# Minibinder substitutions against a Streptomyces DUF1697 protein

The target was a DUF1697 domain-containing protein from Streptomyces, possibly a single domain of it.

Target sequence: MALLRGINLGSRNRLPMGTLRELIGAMGGENVKTLLQSGNAVFDHAEADPALLAEELESRIAAESALTVPCTIRTGADIQRVVERNPFARELAGEVTGVRIDPARLVVTFLSGPIDASRLPELDPERYAPDQFRQGERELYVHCPNGISGSRLVRDLATARLGVTGTSRNWHTVTKIAALTSG

Starting binder: MVEKLIERIVEYAKRRDEPTAELIQIEFEDLEVKDAEELIKLLKKYMKKNKKKYIEPFLEVLESVLEEAQ

The two are predicted to dock like this:
Amino acid sequence: MALLRGINLGSRNRLPMGTLRELIGAMGGENVKTLLQSGNAVFDHAEADPALLAEELESRIAAESALTVPCTIRTGADIQRVVERNPFARELAGEVTGVRIDPARLVVTFLSGPIDASRLPELDPERYAPDQFRQGERELYVHCPNGISGSRLVRDLATARLGVTGTSRNWHTVTKIAALTSG
Amino acid sequence: MVEKLIERIVEYAKRRDEPTAELIQIEFEDLEVKDAEELIKLLKKYMKKNKKKYIEPFLEVLESVLEEAQ
């Protein structure tokens, strides 16, 4: 699975999904499928190292389109685990008395690396209220009661304010990607 | 909720920053068809009155959501 940052939001960072599929195919990807204009791709590849695939894809996008597009790659097993280990699963199912989370208000932010121990105090629940967050292995799950586009935490992760970058997708997009990786 | 999303687009049109646009795109990609259709109508009306072509990419995102729902 590949997630792209900052494409198709204006006249400058345009990357057609057909072009993305062709670039992934050219680097040895097979059974390439894309989802939505934000750049979500699922594909098979012989290379096991997601970091090497991300570097190759970024290089090919730059060569083809002169765009610098950060790419995050995760394995199908990683995406299945992200869905299975959602720490908000009980709240989504209405199994917590007096608490129900709208899945349209849930984001998964895939982290570029671990948050440095010196920065962990800045990941302060009071600072980001009313947003709630729970950590996964390589991602942060963020509940945004007031809407995703107004979330300070999702924005801080997108702009590397906490020392790592985050690539965010809404919960339904994550579940659709997971479904594509299982088929 | 539609009204809040329009406010975000208006703020983006003023600020013109990529993080704001990216967060809006993430939120728009999860809209139900009825909400996406309503927002398309309101954005077209807003663009007609204000001639803000920078809103056009968000129409493209919303239209792709409708296509994916087919």

The target's site included loops around Leu9 and Leu36–Ser38, a largely helical stretch from Ile148 to Thr159, and the Ser168–Asn170 strand. Its Arg5, Arg14, Arg105 and Arg155 supplied positive charge. The 70-residue binder faced it mainly with helices 2 and 4.

All structures and outcomes here were computed, and none was measured in a laboratory. Each mutant was made from the incumbent, the best design so far, and compared with it.

## Threonine in place of Glu27 and Glu60

With both threonines, the binder was predicted to bind far worse, and the incumbent stayed. Glu27 had formed a salt bridge with target Arg105 and hydrogen bonds to the Ile148–Ser149 backbone, while Glu60 had paired with target Arg14. The mutant could not be placed reliably. Short, neutral threonine probably could not replace these carboxylates, though neither substitution was isolated.

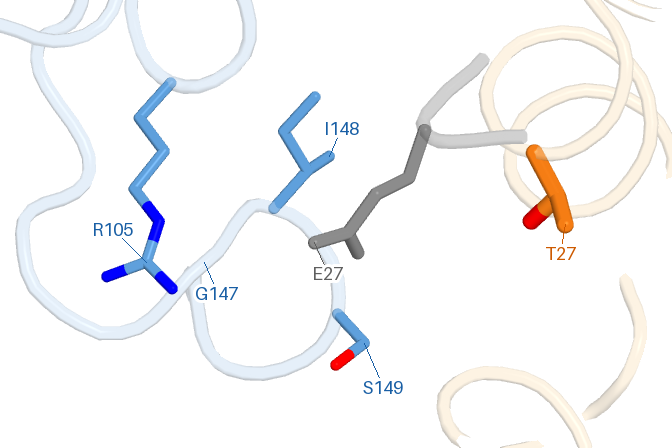
Threonine (orange) in place of Glu27 (gray), with target Arg105, Ile148 and Ser149 (blue). These views use one predicted model apiece and draw its polar contacts as dashes; a bond that most other predictions lack is treated as absent in the text.

## Tyrosine in place of Thr20, threonine in place of Glu29

The Tyr20/Thr29 form was predicted to grip less tightly and was dropped. Thr20 had hydrogen-bonded to target Arg155, and Glu29 to target Ser38. No dependable pose emerged, so crowding by tyrosine and loss of the carboxylate at 29 remained only possible causes.

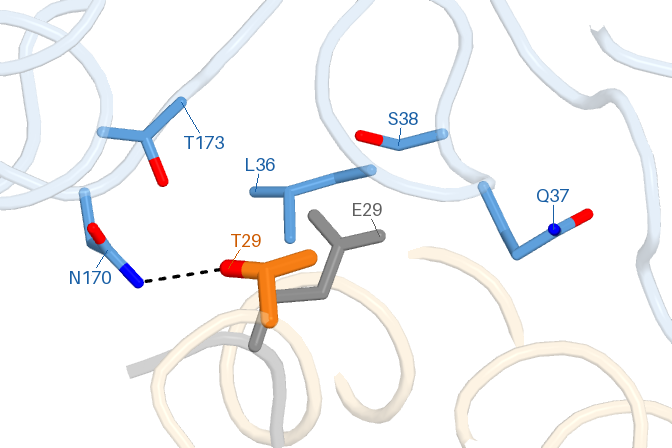
Threonine in place of Glu29, with target Leu36, Gln37 and Ser38.

## Valine in place of Pro19, phenylalanine in place of Pro57

With Val19 and Phe57, predicted affinity increased, and this mutant became the incumbent. Val19 kept proline's contact with target Thr159 but lost Arg155. Phe57 lay against target Leu9 and Gly10, as proline had. Elsewhere, binder Lys4 and Arg8 gained hydrogen bonds to target Asn146. Removing prolines may have steadied helices 2 and 4, or the ring may have covered the leucine better, but neither substitution could be credited alone.

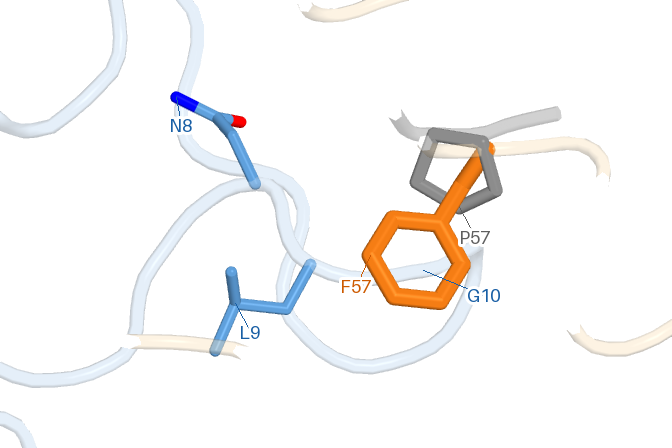
Phenylalanine in place of Pro57, with target Asn8, Leu9 and Gly10.

## Alanine in place of Asp30

Our model estimated that Ala30 boosted binding, and it was kept. Aspartate had touched target Asn170 and hydrogen-bonded to His172, whereas alanine nestled against target Ala104 and Asn170. Binder Ile26 gained packing against target Ile148, Ser168 and Asn170, although binder Lys4 lost its hydrogen bond. A small, uncharged side chain plausibly let helix 2 seat more closely.

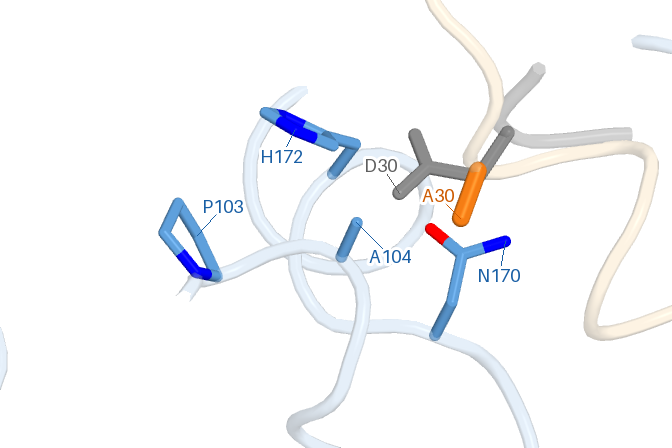
Alanine in place of Asp30, with target Ala104, Asn170 and His172.

## Tyrosine in place of Glu22

Given Tyr22, the binder was expected to bind about equally well, so Glu22 stayed. Tyrosine gave up the salt bridge to target Arg5 but still lay against it, reached target Ala158 and hydrogen-bonded to the Ser168 backbone. Gains and losses apparently balanced.

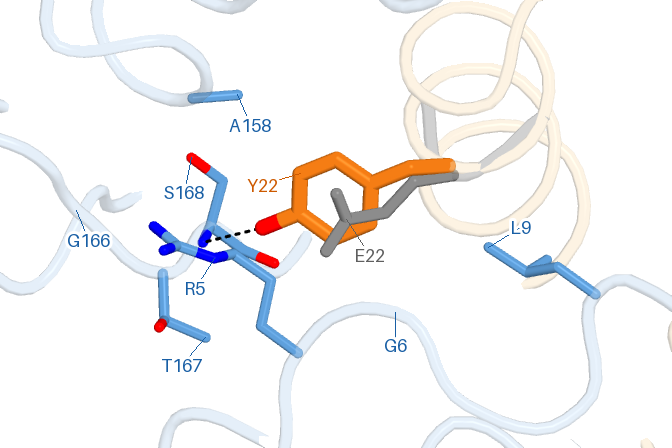
Tyrosine in place of Glu22, with target Arg5, Ala158 and Ser168.

## Serine in place of Glu18, phenylalanine in place of Glu29, isoleucine in place of Val65

The Ser18/Phe29/Ile65 form gripped less tightly in the prediction and was set aside. Binder positions 18 and 65 had only grazed the target. Phe29 still met target Leu36 but lost glutamate's hydrogen bonds to Ser38, and helix 4 lost packing against target Leu35 and Gln37. The missing carboxylate at 29 was a plausible but unproven cause.

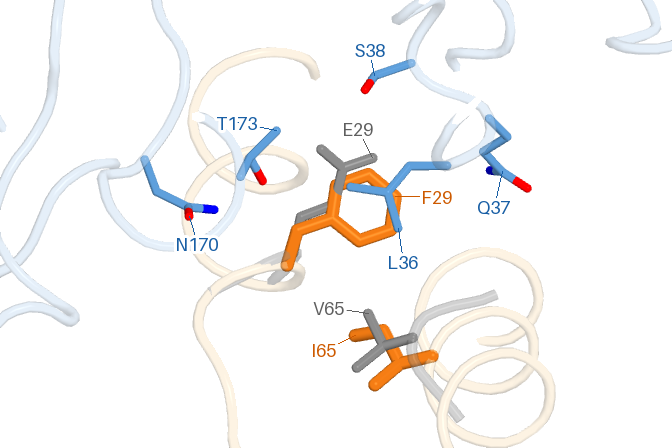
Phenylalanine in place of Glu29 and isoleucine in place of Val65, with target Leu36, Gln37 and Ser38.

## Lysine in place of Arg8, tyrosine in place of Glu22

With Lys8 and Tyr22, computed affinity roughly matched the incumbent's, and neither was adopted. Arg8 had hydrogen-bonded to target Asn146 and Ser149, which lysine only brushed. Tyr22 again bonded to the target's Ser168 backbone. Since tyrosine alone had been neutral, the arginine's bonds seemed dispensable.

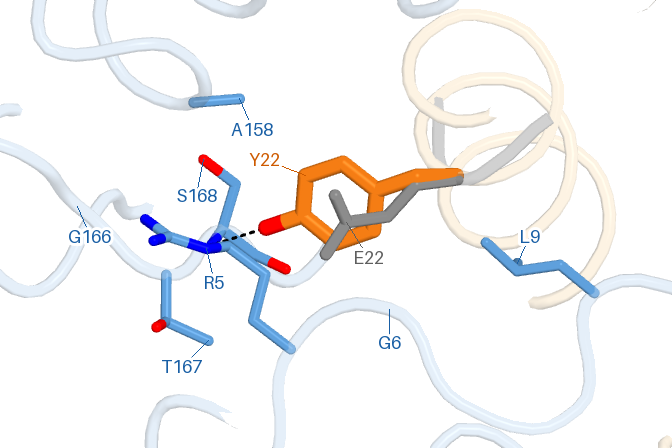
Tyrosine in place of Glu22, with target Arg5, Leu9, Ala158 and Ser168.

## Methionine in place of Gln25, isoleucine in place of Glu27 and Ala30

Our model estimated that Met25, Ile27 and Ile30 together greatly diminished binding, and they were discarded. Gln25 had hydrogen-bonded to the target backbone at Ile7, and Glu27 at Ile148 and Ser149. Nonpolar side chains could not be expected to replace those bonds, and Ile30 may have been too bulky. With no trustworthy pose, both explanations remained inferences.

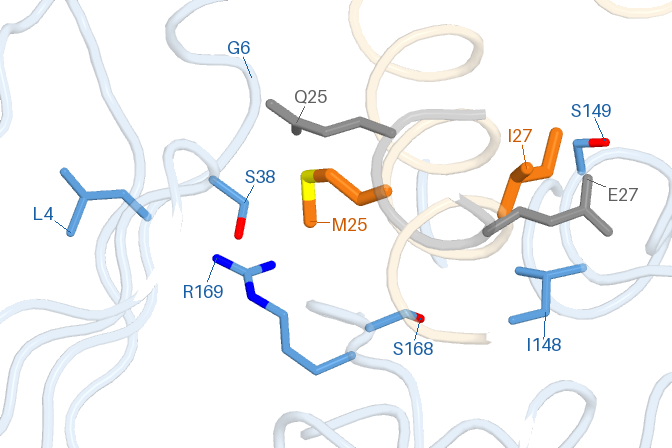
Methionine in place of Gln25 and isoleucine in place of Glu27, overlaid on the earlier design's pose, with target Ser38, Ile148 and Ser149.

## Isoleucine in place of Phe28

With Ile28, the binder was predicted to bind better, and it became the incumbent. Neither side chain at this helix 2 position touched the target consistently. Elsewhere, binder Met1 gained contact with target Arg105, while binder Arg8 and Glu29 lost hydrogen bonds to the target backbone. The contacts did not explain the gain, which may have reflected packing within the binder.

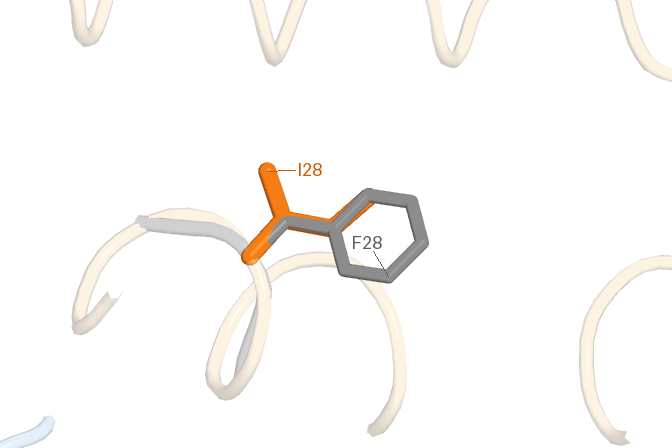
Isoleucine in place of Phe28, with no target residue near enough to draw.

## Leucine in place of Thr20, asparagine in place of Ser64 and Ala69

The Leu20/Asn64/Asn69 form was modelled as gripping more tightly, and all three were carried forward. Ser64 had rested against target Gln37, and asparagine added a hydrogen bond to that residue's backbone and contact with target Leu36. Asn69 bonded to target Lys176, where alanine had made no lasting contact. Leu20 lost threonine's bond to target Arg155. The new polar contacts on helix 4 may have outweighed that loss, but their effects were not separated.

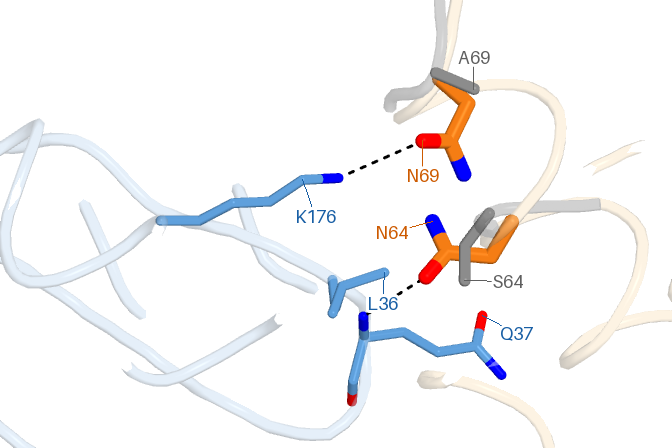
Asparagine in place of Ser64 and Ala69, with target Leu36, Gln37 and Lys176.

## Aspartate in place of Glu29

With Asp29, predicted affinity was about level with the incumbent's, and Glu29 remained. The shorter acid preserved both the packing against target Leu36 and the hydrogen bond to Ser38, suggesting that the carboxylate mattered more than its reach.

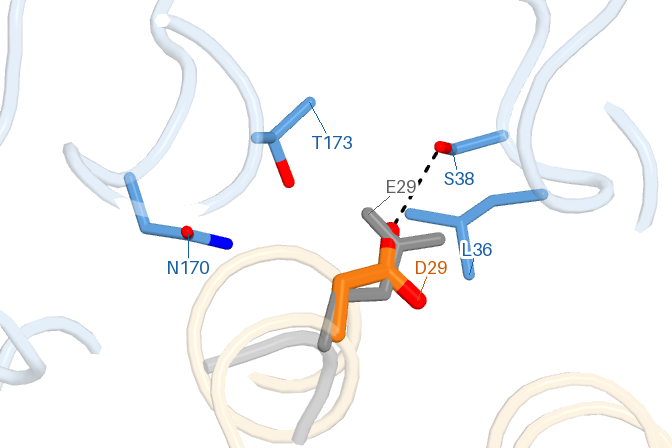
Aspartate in place of Glu29, with target Leu36 and Ser38.

## Alanine in place of Ile26, serine in place of Glu27

Our model estimated that Ala26 with Ser27 sharply diminished binding, and the incumbent stood. Ile26 had filled the space between target Ile148 and the Ser168–Asn170 strand, which alanine hardly reached. Ser27 kept only one of glutamate's interactions, the hydrogen bond to the target's Ser149 backbone. Shortening both side chains probably loosened the middle of helix 2 from the target, though each one's share was unknown.

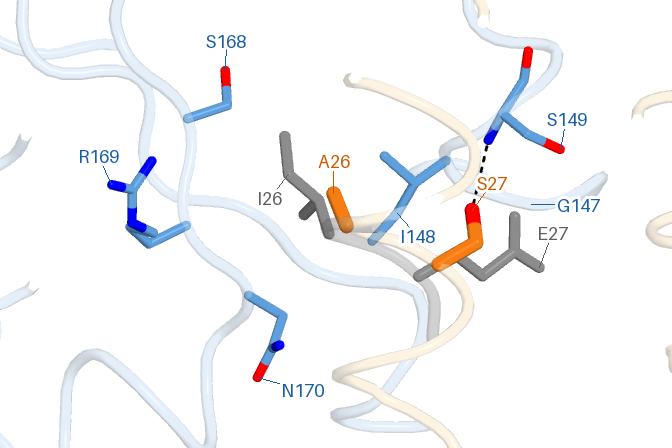
Alanine in place of Ile26 and serine in place of Glu27, with target Ile148, Ser149 and Ser168–Asn170.

## Threonine in place of Val19

Given Thr19, the binder was predicted to bind about equally well, so valine stayed. Both residues lay against target Arg155 and Thr159, probably because they share a branched shape of similar size.

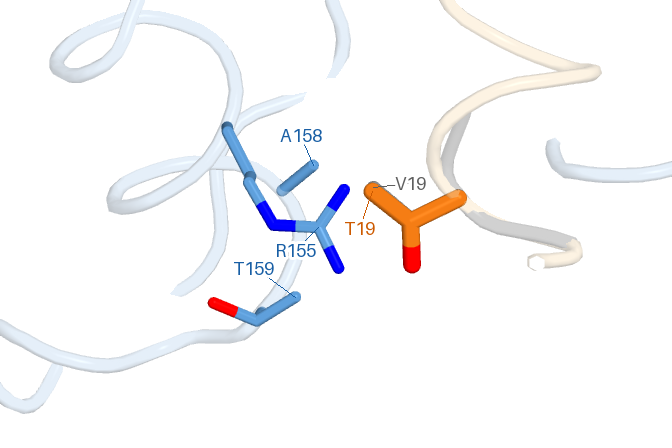
Threonine in place of Val19, with target Arg155, Ala158 and Thr159.

## Methionine in place of Glu18, aspartate in place of Glu29

The Met18/Asp29 form was expected to grip about as tightly and was not adopted. Met18 reached target Leu9, where glutamate had made no consistent contact, and Asp29 again held target Leu36 and Ser38. Since aspartate alone had changed little, the added nonpolar contact apparently offered little too.

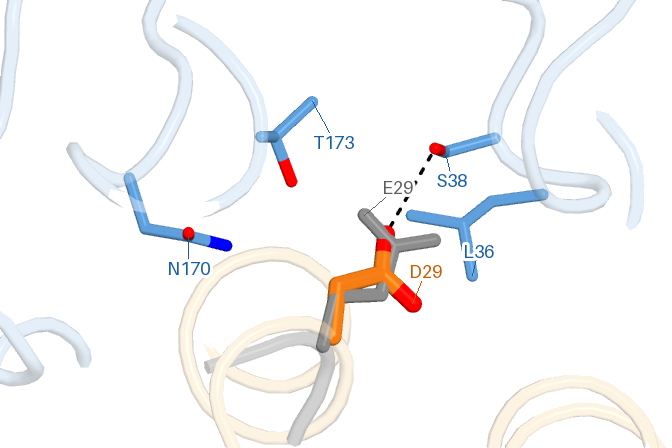
Aspartate in place of Glu29, with target Leu36, Ser38, Asn170 and Thr173.

## Tryptophan in place of Met1, aspartate in place of Glu29, tyrosine in place of Glu60

With Trp1, Asp29 and Tyr60, computed affinity fell far below the incumbent's, and the mutant was rejected. Trp1 kept methionine's contact with target Arg105 and added Ala104, while Asp29 retained glutamate's contacts. Tyr60 exchanged the salt bridge with target Arg14 for packing and a hydrogen bond with target Gln37. As Asp29 had been tolerated before, the lost charge pair was a likely cause, although the bulky tryptophan could not be excluded.

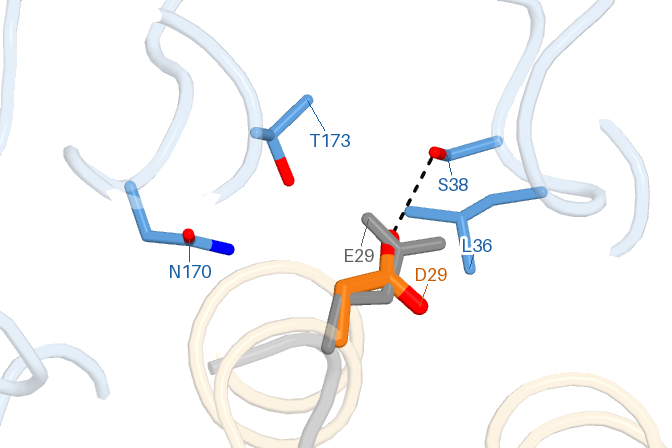
Aspartate in place of Glu29, beside target Leu36, Ser38, Asn170 and Thr173.

## The final design

The best design overall carried Val19, Leu20, Ile28, Ala30, Phe57, Asn64 and Asn69. It was predicted to bind far better than the starting binder, with a confidently modelled interface.

Final binder: MVEKLIERIVEYAKRRDEVLAELIQIEIEALEVKDAEELIKLLKKYMKKNKKKYIEFFLEVLENVLEENQ

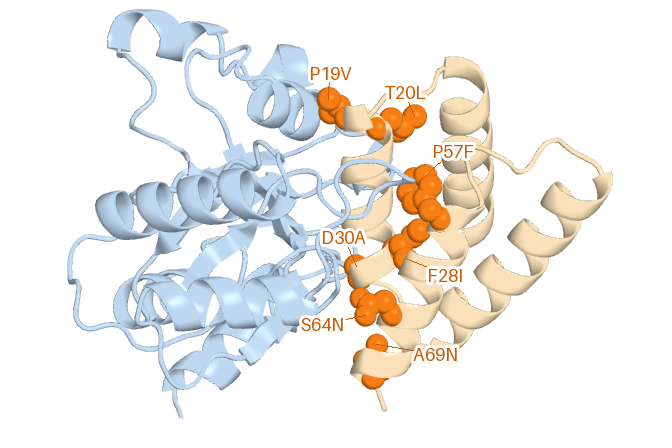
The final complex, with the target pale blue, the binder pale orange and the substituted side chains as orange spheres.

## What this target wanted from a binder

The predictions favored an interface built on binder helix 2, with a sizeable nonpolar residue at 26 against target Ile148 and the Ser168–Asn170 strand, and glutamate at 27 bonding to the target's Ile148–Ser149 backbone. Either acid served at 29, facing target Ser38, and alanine did better than aspartate at 30. Position 19 accepted valine or threonine, and 22 glutamate or tyrosine. Away from the interface, isoleucine was preferred to phenylalanine at 28.

On helix 4, the favored design had phenylalanine at 57 over target Leu9, glutamate at 60 paired with target Arg14, and asparagines at 64 and 69 bonding to target Gln37 and Lys176. The predictions argued against shrinking residue 26 or removing the acids at 27, 29 and 60. Both those cautions and the helix 4 preferences rested on mutants with several substitutions at once.